Substitutions in a minibinder against a tail assembly chaperone

The target is a tail assembly chaperone, or possibly one domain of it.

Target sequence: MSNKPWLKKKDERVINVMGAEITLKKISFGDSRNAIQQAFQVDPFTKKSTVDATLLGVLRALYQIKDWNLTDEEGNKLPITLDTFDNLLDEDFVSQIIKEVQEISDEVKAEEKK

Starting binder: FSKEYFMSPLQQTLYDLLKKYPKEEAKKISKELTEDFEESLKKQPLISEDLKDEILLQFKNQIDAVLYYIFYINQ

The predicted pose of the binder on its target:
Amino acid sequence: MSNKPWLKKKDERVINVMGAEITLKKISFGDSRNAIQQAFQVDPFTKKSTVDATLLGVLRALYQIKDWNLTDEEGNKLPITLDTFDNLLDEDFVSQIIKEVQEISDEVKAEEKK
Amino acid sequence: FSKEYFMSPLQQTLYDLLKKYPKEEAKKISKELTEDFEESLKKQPLISEDLKDEILLQFKNQIDAVLYYIFYINQ
């Protein structure tokens, strides 16, 4: 296949998090920008600004998950949505997904710089 | 449609805040917002340093665009 560096690479990777299989895809520029924009917080009364790092991590993970084998207790596949992260998944499991997705992204960027 | 209708939610929030002030005050407030944001971002252990750089750049660009719109286009 020809290498076209101006196109988003179609790299898929399967990771294992606490026994679950998660298929990752490369985040698009637009999804990365949208995740960042959604996580911005500006309080107009105090003039304080911040980023909601947990929301940012969940959104970036969500935008990089193509598929997973997670099921509820009845065996039904859990939808890959923010609601699943917010209301159905264990906090430590969510934290581990966010951490591993970010570590993979950092490794890819480091390799591209070399 | 009004010019505010096409702004992003973040841009609309910044516009509503900064339009209340004269140019030099708005610039001072925007600098304070940016410094507070950078300090908050430095304290985030879950965000990589490369991602922090991108986030900060996006924030600065959005503030600058709003200030330019308020004070350069509407003068």

Every structure and every effect on binding described here is a computed prediction, and none has been measured.

Q: What does p.Gln62Asn, in the binder's third helix, do to the starting design?

A: The variant outperforms it in silico and becomes the incumbent. The starting design cannot be placed reliably on the target, whereas this one can, with Asn62 just grazing target Phe40. Asparagine keeps the amide on a shorter side chain, but so faint a contact does not explain the gain.

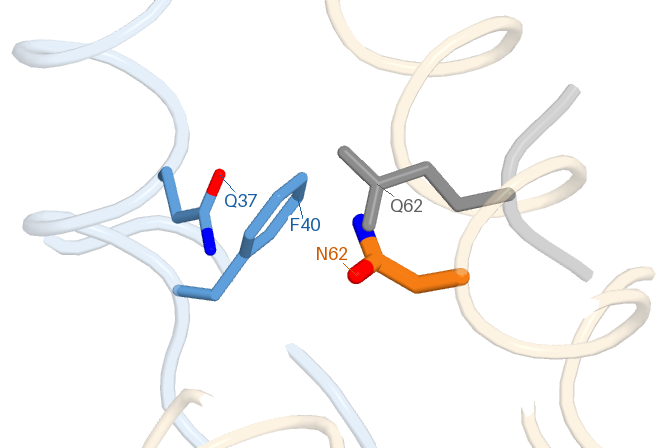
Binder p.Gln62Asn near target Gln37 and Phe40, with the old side chain gray, the new one orange and target residues blue, as in all the close-ups. These views use one predicted model apiece and draw its polar contacts as dashes; the text goes by what most predictions agree on, which may be fewer bonds.

Q: How does p.Leu17His, in the first helix, compare?

A: It is expected to be a much stronger binder, and it is carried forward. Leu17 only brushed target Lys47, while His17 packs against it, perhaps because a flat, polar ring suits a long side chain with a charged tip. Elsewhere, binder Asp36 settles against target Lys48, binder Asp50 forms a salt bridge with target Lys113, and binder Asn62 hydrogen-bonds to target Gln37. The benefit may therefore come from better seating overall.

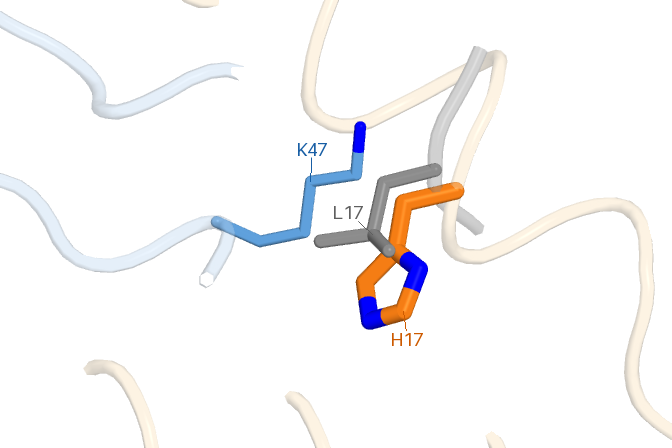
Binder p.Leu17His beside target Lys47.

Q: What follows from p.Phe59Val in the third helix?

A: The variant underperforms badly in silico, and the incumbent stays. Binder Phe59 rests on target Phe40 and Ser49, but with valine there is no dependable model of the complex. A small, branched side chain probably cannot fill the space the ring occupies.

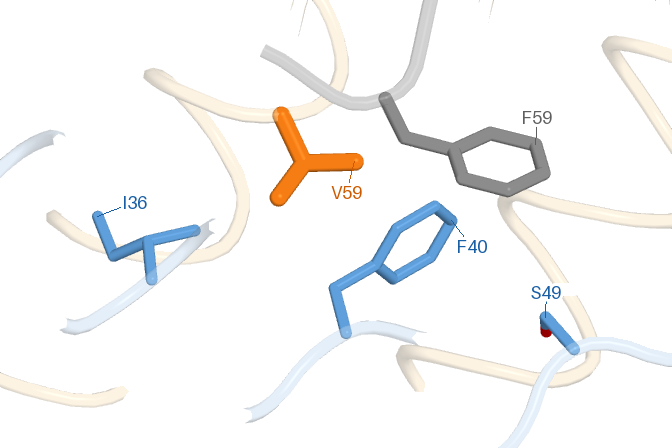
Binder p.Phe59Val with target Ile36, Phe40 and Ser49.

Q: And p.Thr13Leu, in the first helix?

A: A much weaker binder is predicted, so it is set aside. Leucine touches target Val42 just as threonine does, yet the salt bridge between binder Asp36 and target Lys48 disappears. The extra bulk may shift the neighbouring helix relative to the target.

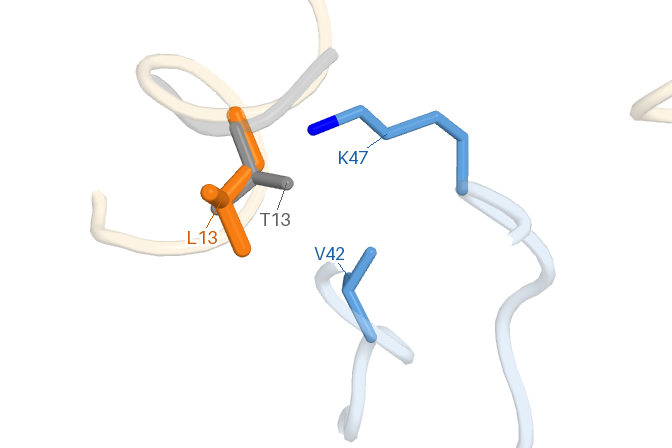
Binder p.Thr13Leu near target Val42 and Lys47.

Q: Suppose the second helix takes p.Leu33Phe and p.Phe37Leu together?

A: The pair falls far below the incumbent in silico. Binder Leu33 packed on target Lys47; Phe33 also reaches target Val42 and Pro44 and makes a backbone hydrogen bond to Ser49. Binder Leu37 keeps target Ser49 and Thr50 but gives up the Phe40 and Val51 contacts of the original ring.

Binder Thr13 and His17 leave their partners for target Pro44, and binder Asp36 trades its salt bridge for a hydrogen bond to the backbone of target Ser49. The new contacts apparently fail to repay the rearrangement, though neither substitution can be blamed alone.

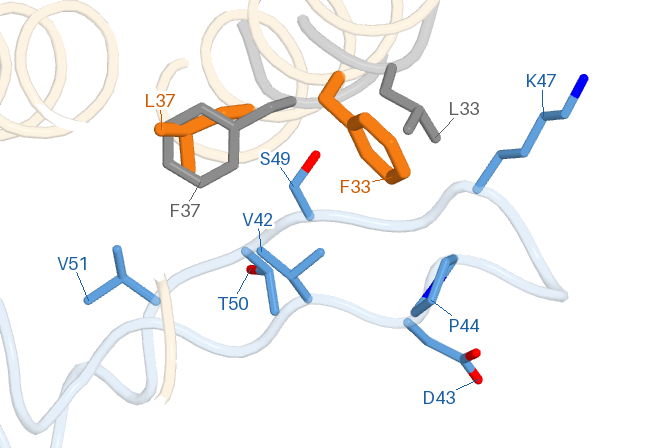
Binder p.Leu33Phe and p.Phe37Leu among target Val42, Pro44, Lys47, Ser49, Thr50 and Val51.

Q: What about p.Phe37Ile by itself?

A: It is expected to be a weaker binder and is not kept. Isoleucine meets the same target residues as phenylalanine: Phe40, Ser49, Thr50 and Val51. Around it, binder His17, Tyr21 and Leu33 pick up contacts with target Pro44, Lys47 and Lys48, respectively. However, binder Leu10 loses target Val42, binder Phe59 loses target Ser49, and the salt bridge to target Lys113 breaks. The ring's shape may help hold the wider interface in position.

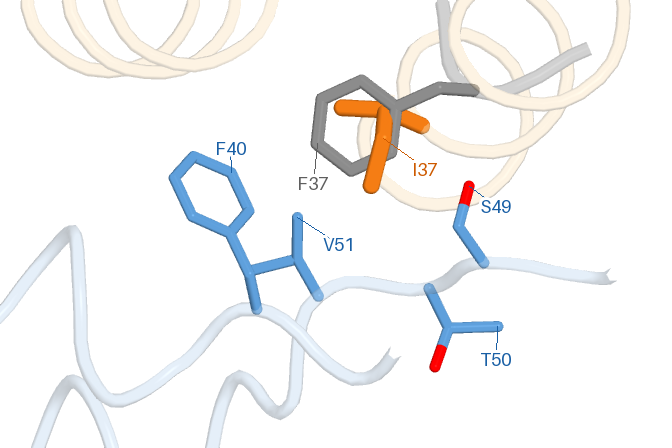
Binder p.Phe37Ile against target Phe40, Ser49, Thr50 and Val51.

Q: How does the first helix respond to p.Leu10Arg?

A: Predicted binding is far weaker, and the incumbent stands. Binder Leu10 lies against target Phe40 and Val42, whereas the arginine variant has no trustworthy placement. Burying a charge against these nonpolar side chains would be costly, which is the likely reason.

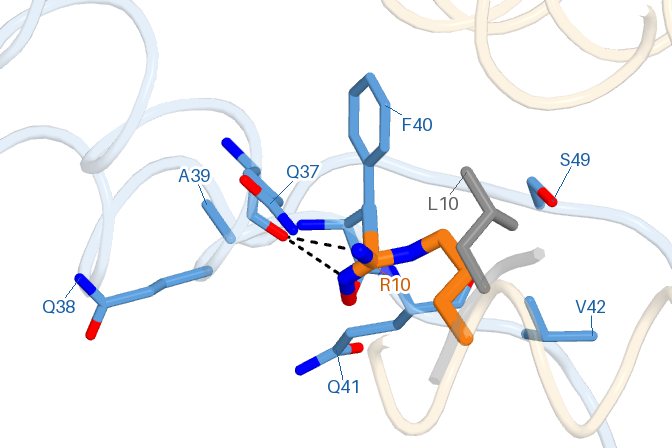
Binder p.Leu10Arg beside the target stretch from Gln37 to Val42, along with Ser49.

Q: What happens with p.Phe1Tyr at the N-terminus plus p.Leu41Phe in the second helix?

A: This variant underperforms in silico and is dropped. Binder position 1 has no lasting target contact with either ring, and Phe41 loses the light touch that Leu41 had on target Val51. Binder Asp36 also stops packing on target Lys48, and binder Gln58 loses its hydrogen bond to the backbone of target Gln37. The effect seems indirect and cannot be assigned to one substitution.

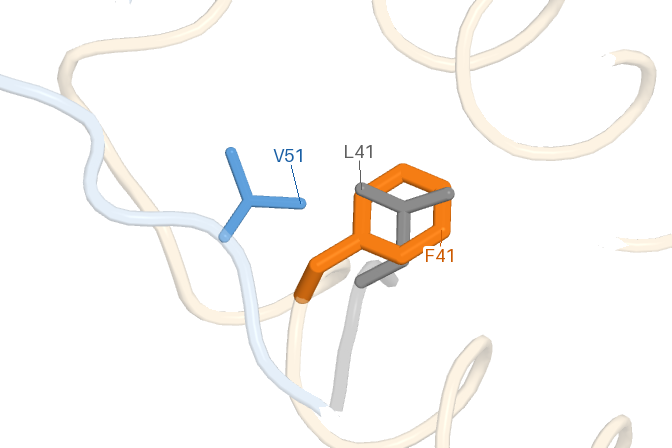
Binder p.Leu41Phe near target Val51.

Q: What of p.Phe1Leu combined with p.Gln44Ala, in the loop after the second helix?

A: Together they are expected to give a much weaker binder, so neither is retained. In the incumbent, Phe1 has no steady partner and Gln44 packs on target Ala53; the variant cannot be positioned with confidence. Alanine may be too short to make that contact, but the change at position 1 could also matter, perhaps through the binder's own fold.

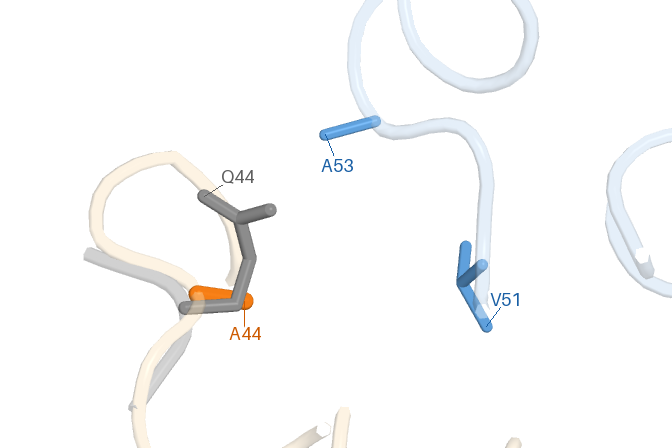
Binder p.Gln44Ala near target Val51 and Ala53, with the variant laid onto the earlier design's pose.

Q: What does p.Phe59Leu do in the third helix?

A: It underperforms by a wide margin in silico and is discarded. As with valine, the packing of binder Phe59 on target Phe40 and Ser49 gives way to an uncertain placement. Leucine is larger than valine and also hydrophobic, so the site seems to need the size or flat face of the ring.

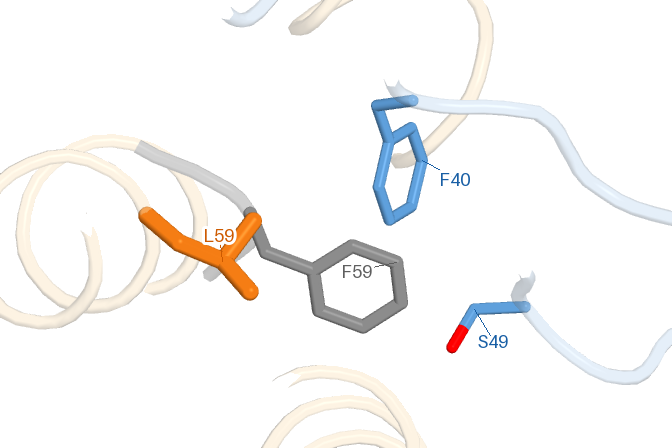
Binder p.Phe59Leu with target Phe40 and Ser49.

Q: How do p.Ile55Val and p.Asn62Gln, both in the third helix, fare?

A: The incumbent stays, as this is expected to be a far weaker binder. Binder Ile55 spans target Ile36 and Phe40, while the shorter valine reaches only Ile36. Binder Gln62 packs on target Phe40 but lacks asparagine's hydrogen bond to Gln37.

Binder Ser48 gains target Gln102, but binder Ser8 loses its hydrogen bond to target Gln37, and binder Leu33 leaves target Lys47. Restoring Gln62 undoes an earlier gain and may well contribute, though the share due to valine is unknown.

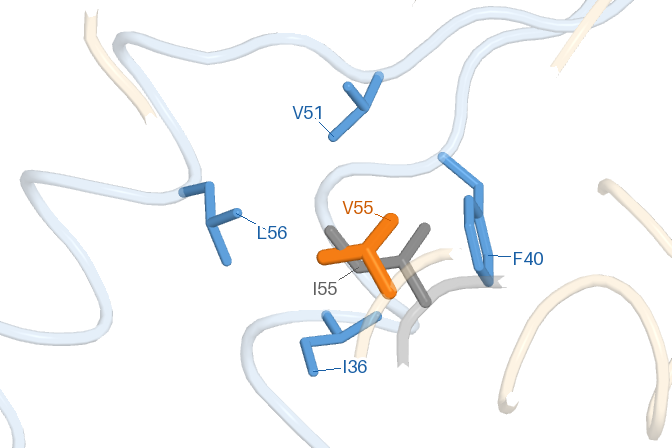
Binder p.Ile55Val among target Ile36, Phe40, Val51 and Leu56.

Q: What comes of p.Ser40Asp in the second helix?

A: Binding is predicted to be weaker, and serine is kept. Binder Ser40 hardly meets target Thr50, whereas Asp40 forms a salt bridge with target Lys48. Meanwhile, binder Asp36 stops packing against that lysine. The two aspartates may compete for one partner and repel each other, so an added salt bridge need not be a net gain.

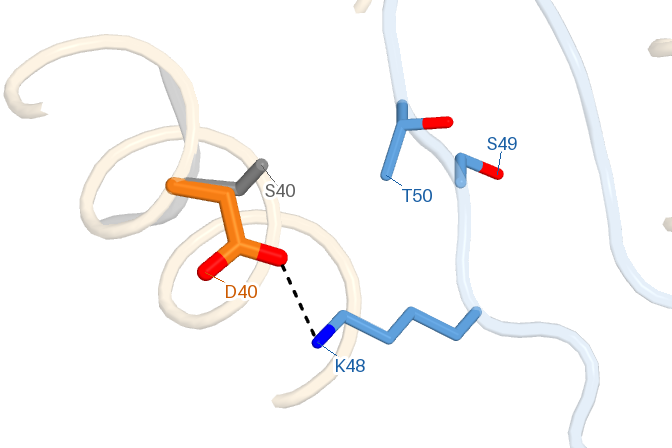
Binder p.Ser40Asp near target Lys48, Ser49 and Thr50.

Q: Back in the first helix, what is the effect of p.Thr13Tyr?

A: In silico it underperforms heavily and is not adopted. Tyrosine keeps threonine's contact with target Val42, packs on target Lys47 and hydrogen-bonds to that lysine's backbone. But binder Leu10 loses target Val42, and binder His17 and Leu33 both lose target Lys47. Together with the leucine result, this suggests that a large residue here disturbs its neighbours.

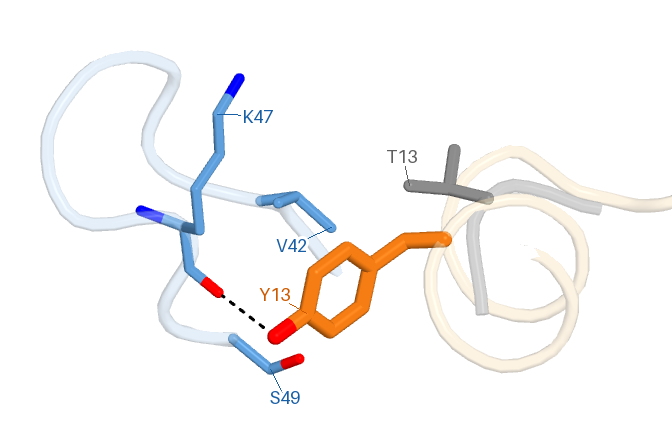
Binder p.Thr13Tyr with target Val42, Lys47 and Ser49.

Q: What if the second helix carries p.Leu33Ile and p.Phe37Trp?

A: The prediction is a much weaker binder, leaving the incumbent in place. No reliable complex emerges to replace the packing of binder Leu33 on target Lys47, or of binder Phe37 on target Phe40 and Ser49 through Val51. Tryptophan may be too large, or isoleucine's branching may suit the helix poorly; the pair cannot tell us which.

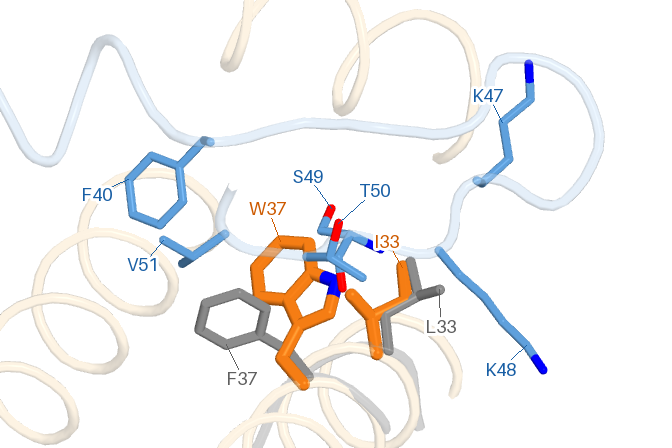
Binder p.Leu33Ile and p.Phe37Trp near target Phe40 and Lys47 through Val51, with the variant laid onto the earlier design's pose.

Q: And p.Phe37Val in the second helix with p.Gln58Ile in the third?

A: This combination greatly underperforms in silico and goes no further. Its position on the target is unresolved. Valine offers less surface than binder Phe37, while isoleucine cannot reproduce the side-chain hydrogen bonding of binder Gln58, which binds the backbone of target Gln37 and packs on target Ile36 and Phe40. Either loss could be responsible.

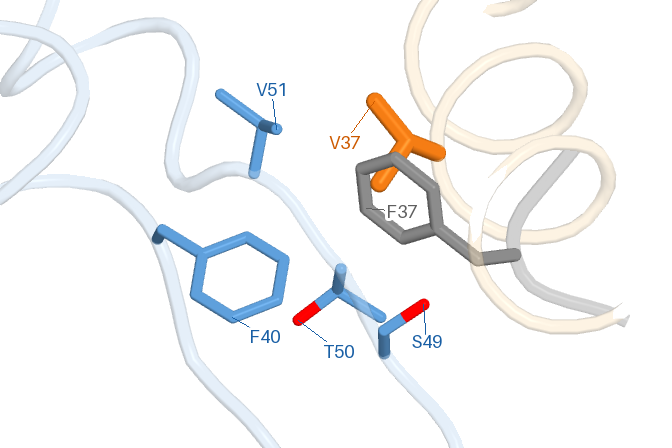
Binder p.Phe37Val beside target Phe40, Ser49, Thr50 and Val51.

Q: What results from p.Asp50Phe and p.Asn62Lys, toward opposite ends of the third helix?

A: The variant is expected to be a stronger binder and takes over as the incumbent. Binder Asp50 had a salt bridge with target Lys113; Phe50 instead packs along a target helix, on Asp106, Lys109, Ala110 and Lys113. Lysines have long hydrocarbon stems, so a charged surface can still suit a ring. Binder Lys62 retains the hydrogen bond to target Gln37 and adds packing on Gln37 and Phe40.

Binder Leu33, Ile47 and Ser48 gain contacts with target Lys48, Leu56 and Gln102, respectively, while binder Ser8 and Gln58 lose their hydrogen bonds to target Gln37. Broader packing plausibly outweighs the lost polar contacts, but the credit belongs to the pair.

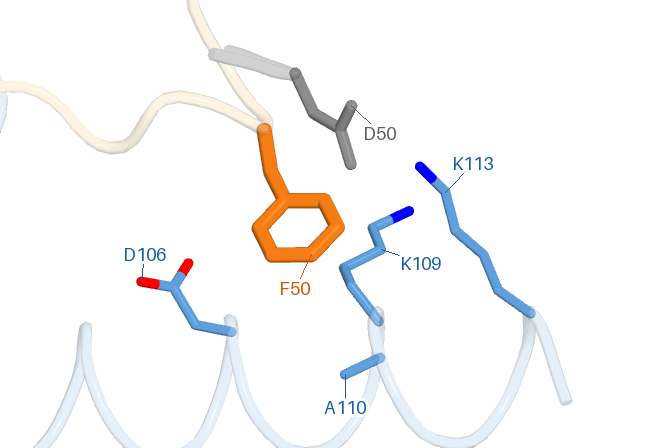
Binder p.Asp50Phe against target Asp106, Lys109, Ala110 and Lys113.

Q: What happens when p.Phe1Tyr is paired with p.Leu51Pro in the third helix?

A: A far weaker binder is expected, and both substitutions are left behind. The incumbent's Leu51 packs on target Arg60 and its Phe1 has no steady contact; the variant has no credible placement. Proline lacks the backbone NH that a helix uses for hydrogen bonding, making it the likelier cause, although it is not tested alone.

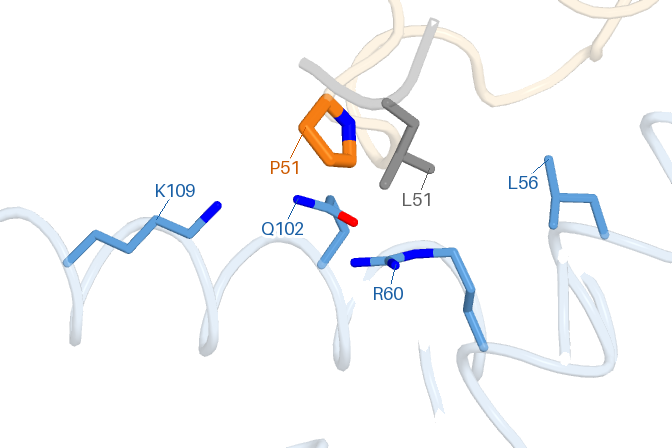
Binder p.Leu51Pro among target Leu56, Arg60, Gln102 and Lys109.

The best design overall carries p.Leu17His, p.Asp50Phe and lysine at position 62, reached by way of asparagine. It far outperforms the starting design in silico, and its interface is predicted with confidence.

Final binder: FSKEYFMSPLQQTLYDHLKKYPKEEAKKISKELTEDFEESLKKQPLISEFLKDEILLQFKNKIDAVLYYIFYINQ

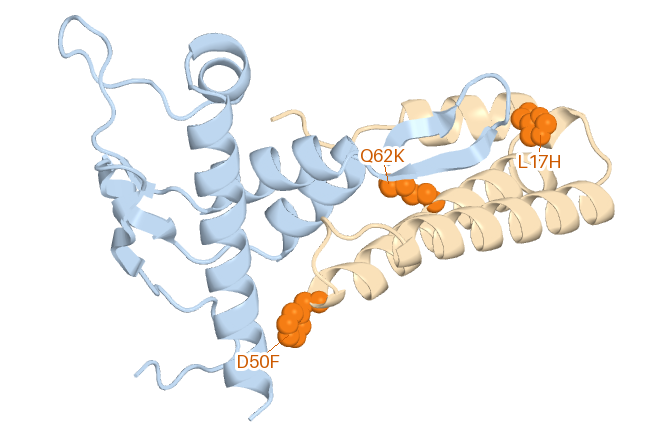
The whole final complex, with the target pale blue, the binder pale orange and side chains that differ from the start shown as orange spheres.

What does this target want from a binder? The predictions favor a nonpolar core around target Phe40, with phenylalanine at binder positions 37 and 59, leucine at 10 and isoleucine at 55. Beside that core, they favor a small threonine at binder position 13 against target Val42, histidine at 17 against target Lys47, and binder Leu33 and Asp36 engaging target Lys47 and Lys48.

Along the target's helices, the favored design places binder Gln44, Leu46 and Ile47 on target Ala53, binder Leu51 on target Arg60, and binder Glu54 and Gln58 on target Ile36, while binder Ser48 hydrogen-bonds to target Asp106. A ring at binder position 50 and a lysine at 62 that hydrogen-bonds to target Gln37 are favored as a pair.

The predictions argue against shrinking the binder's rings at 37 and 59, putting a charge at 10, enlarging 13, adding an acid at 40 and, probably, placing proline at 51. Above all, they favor new contacts that leave the neighbouring ones largely intact.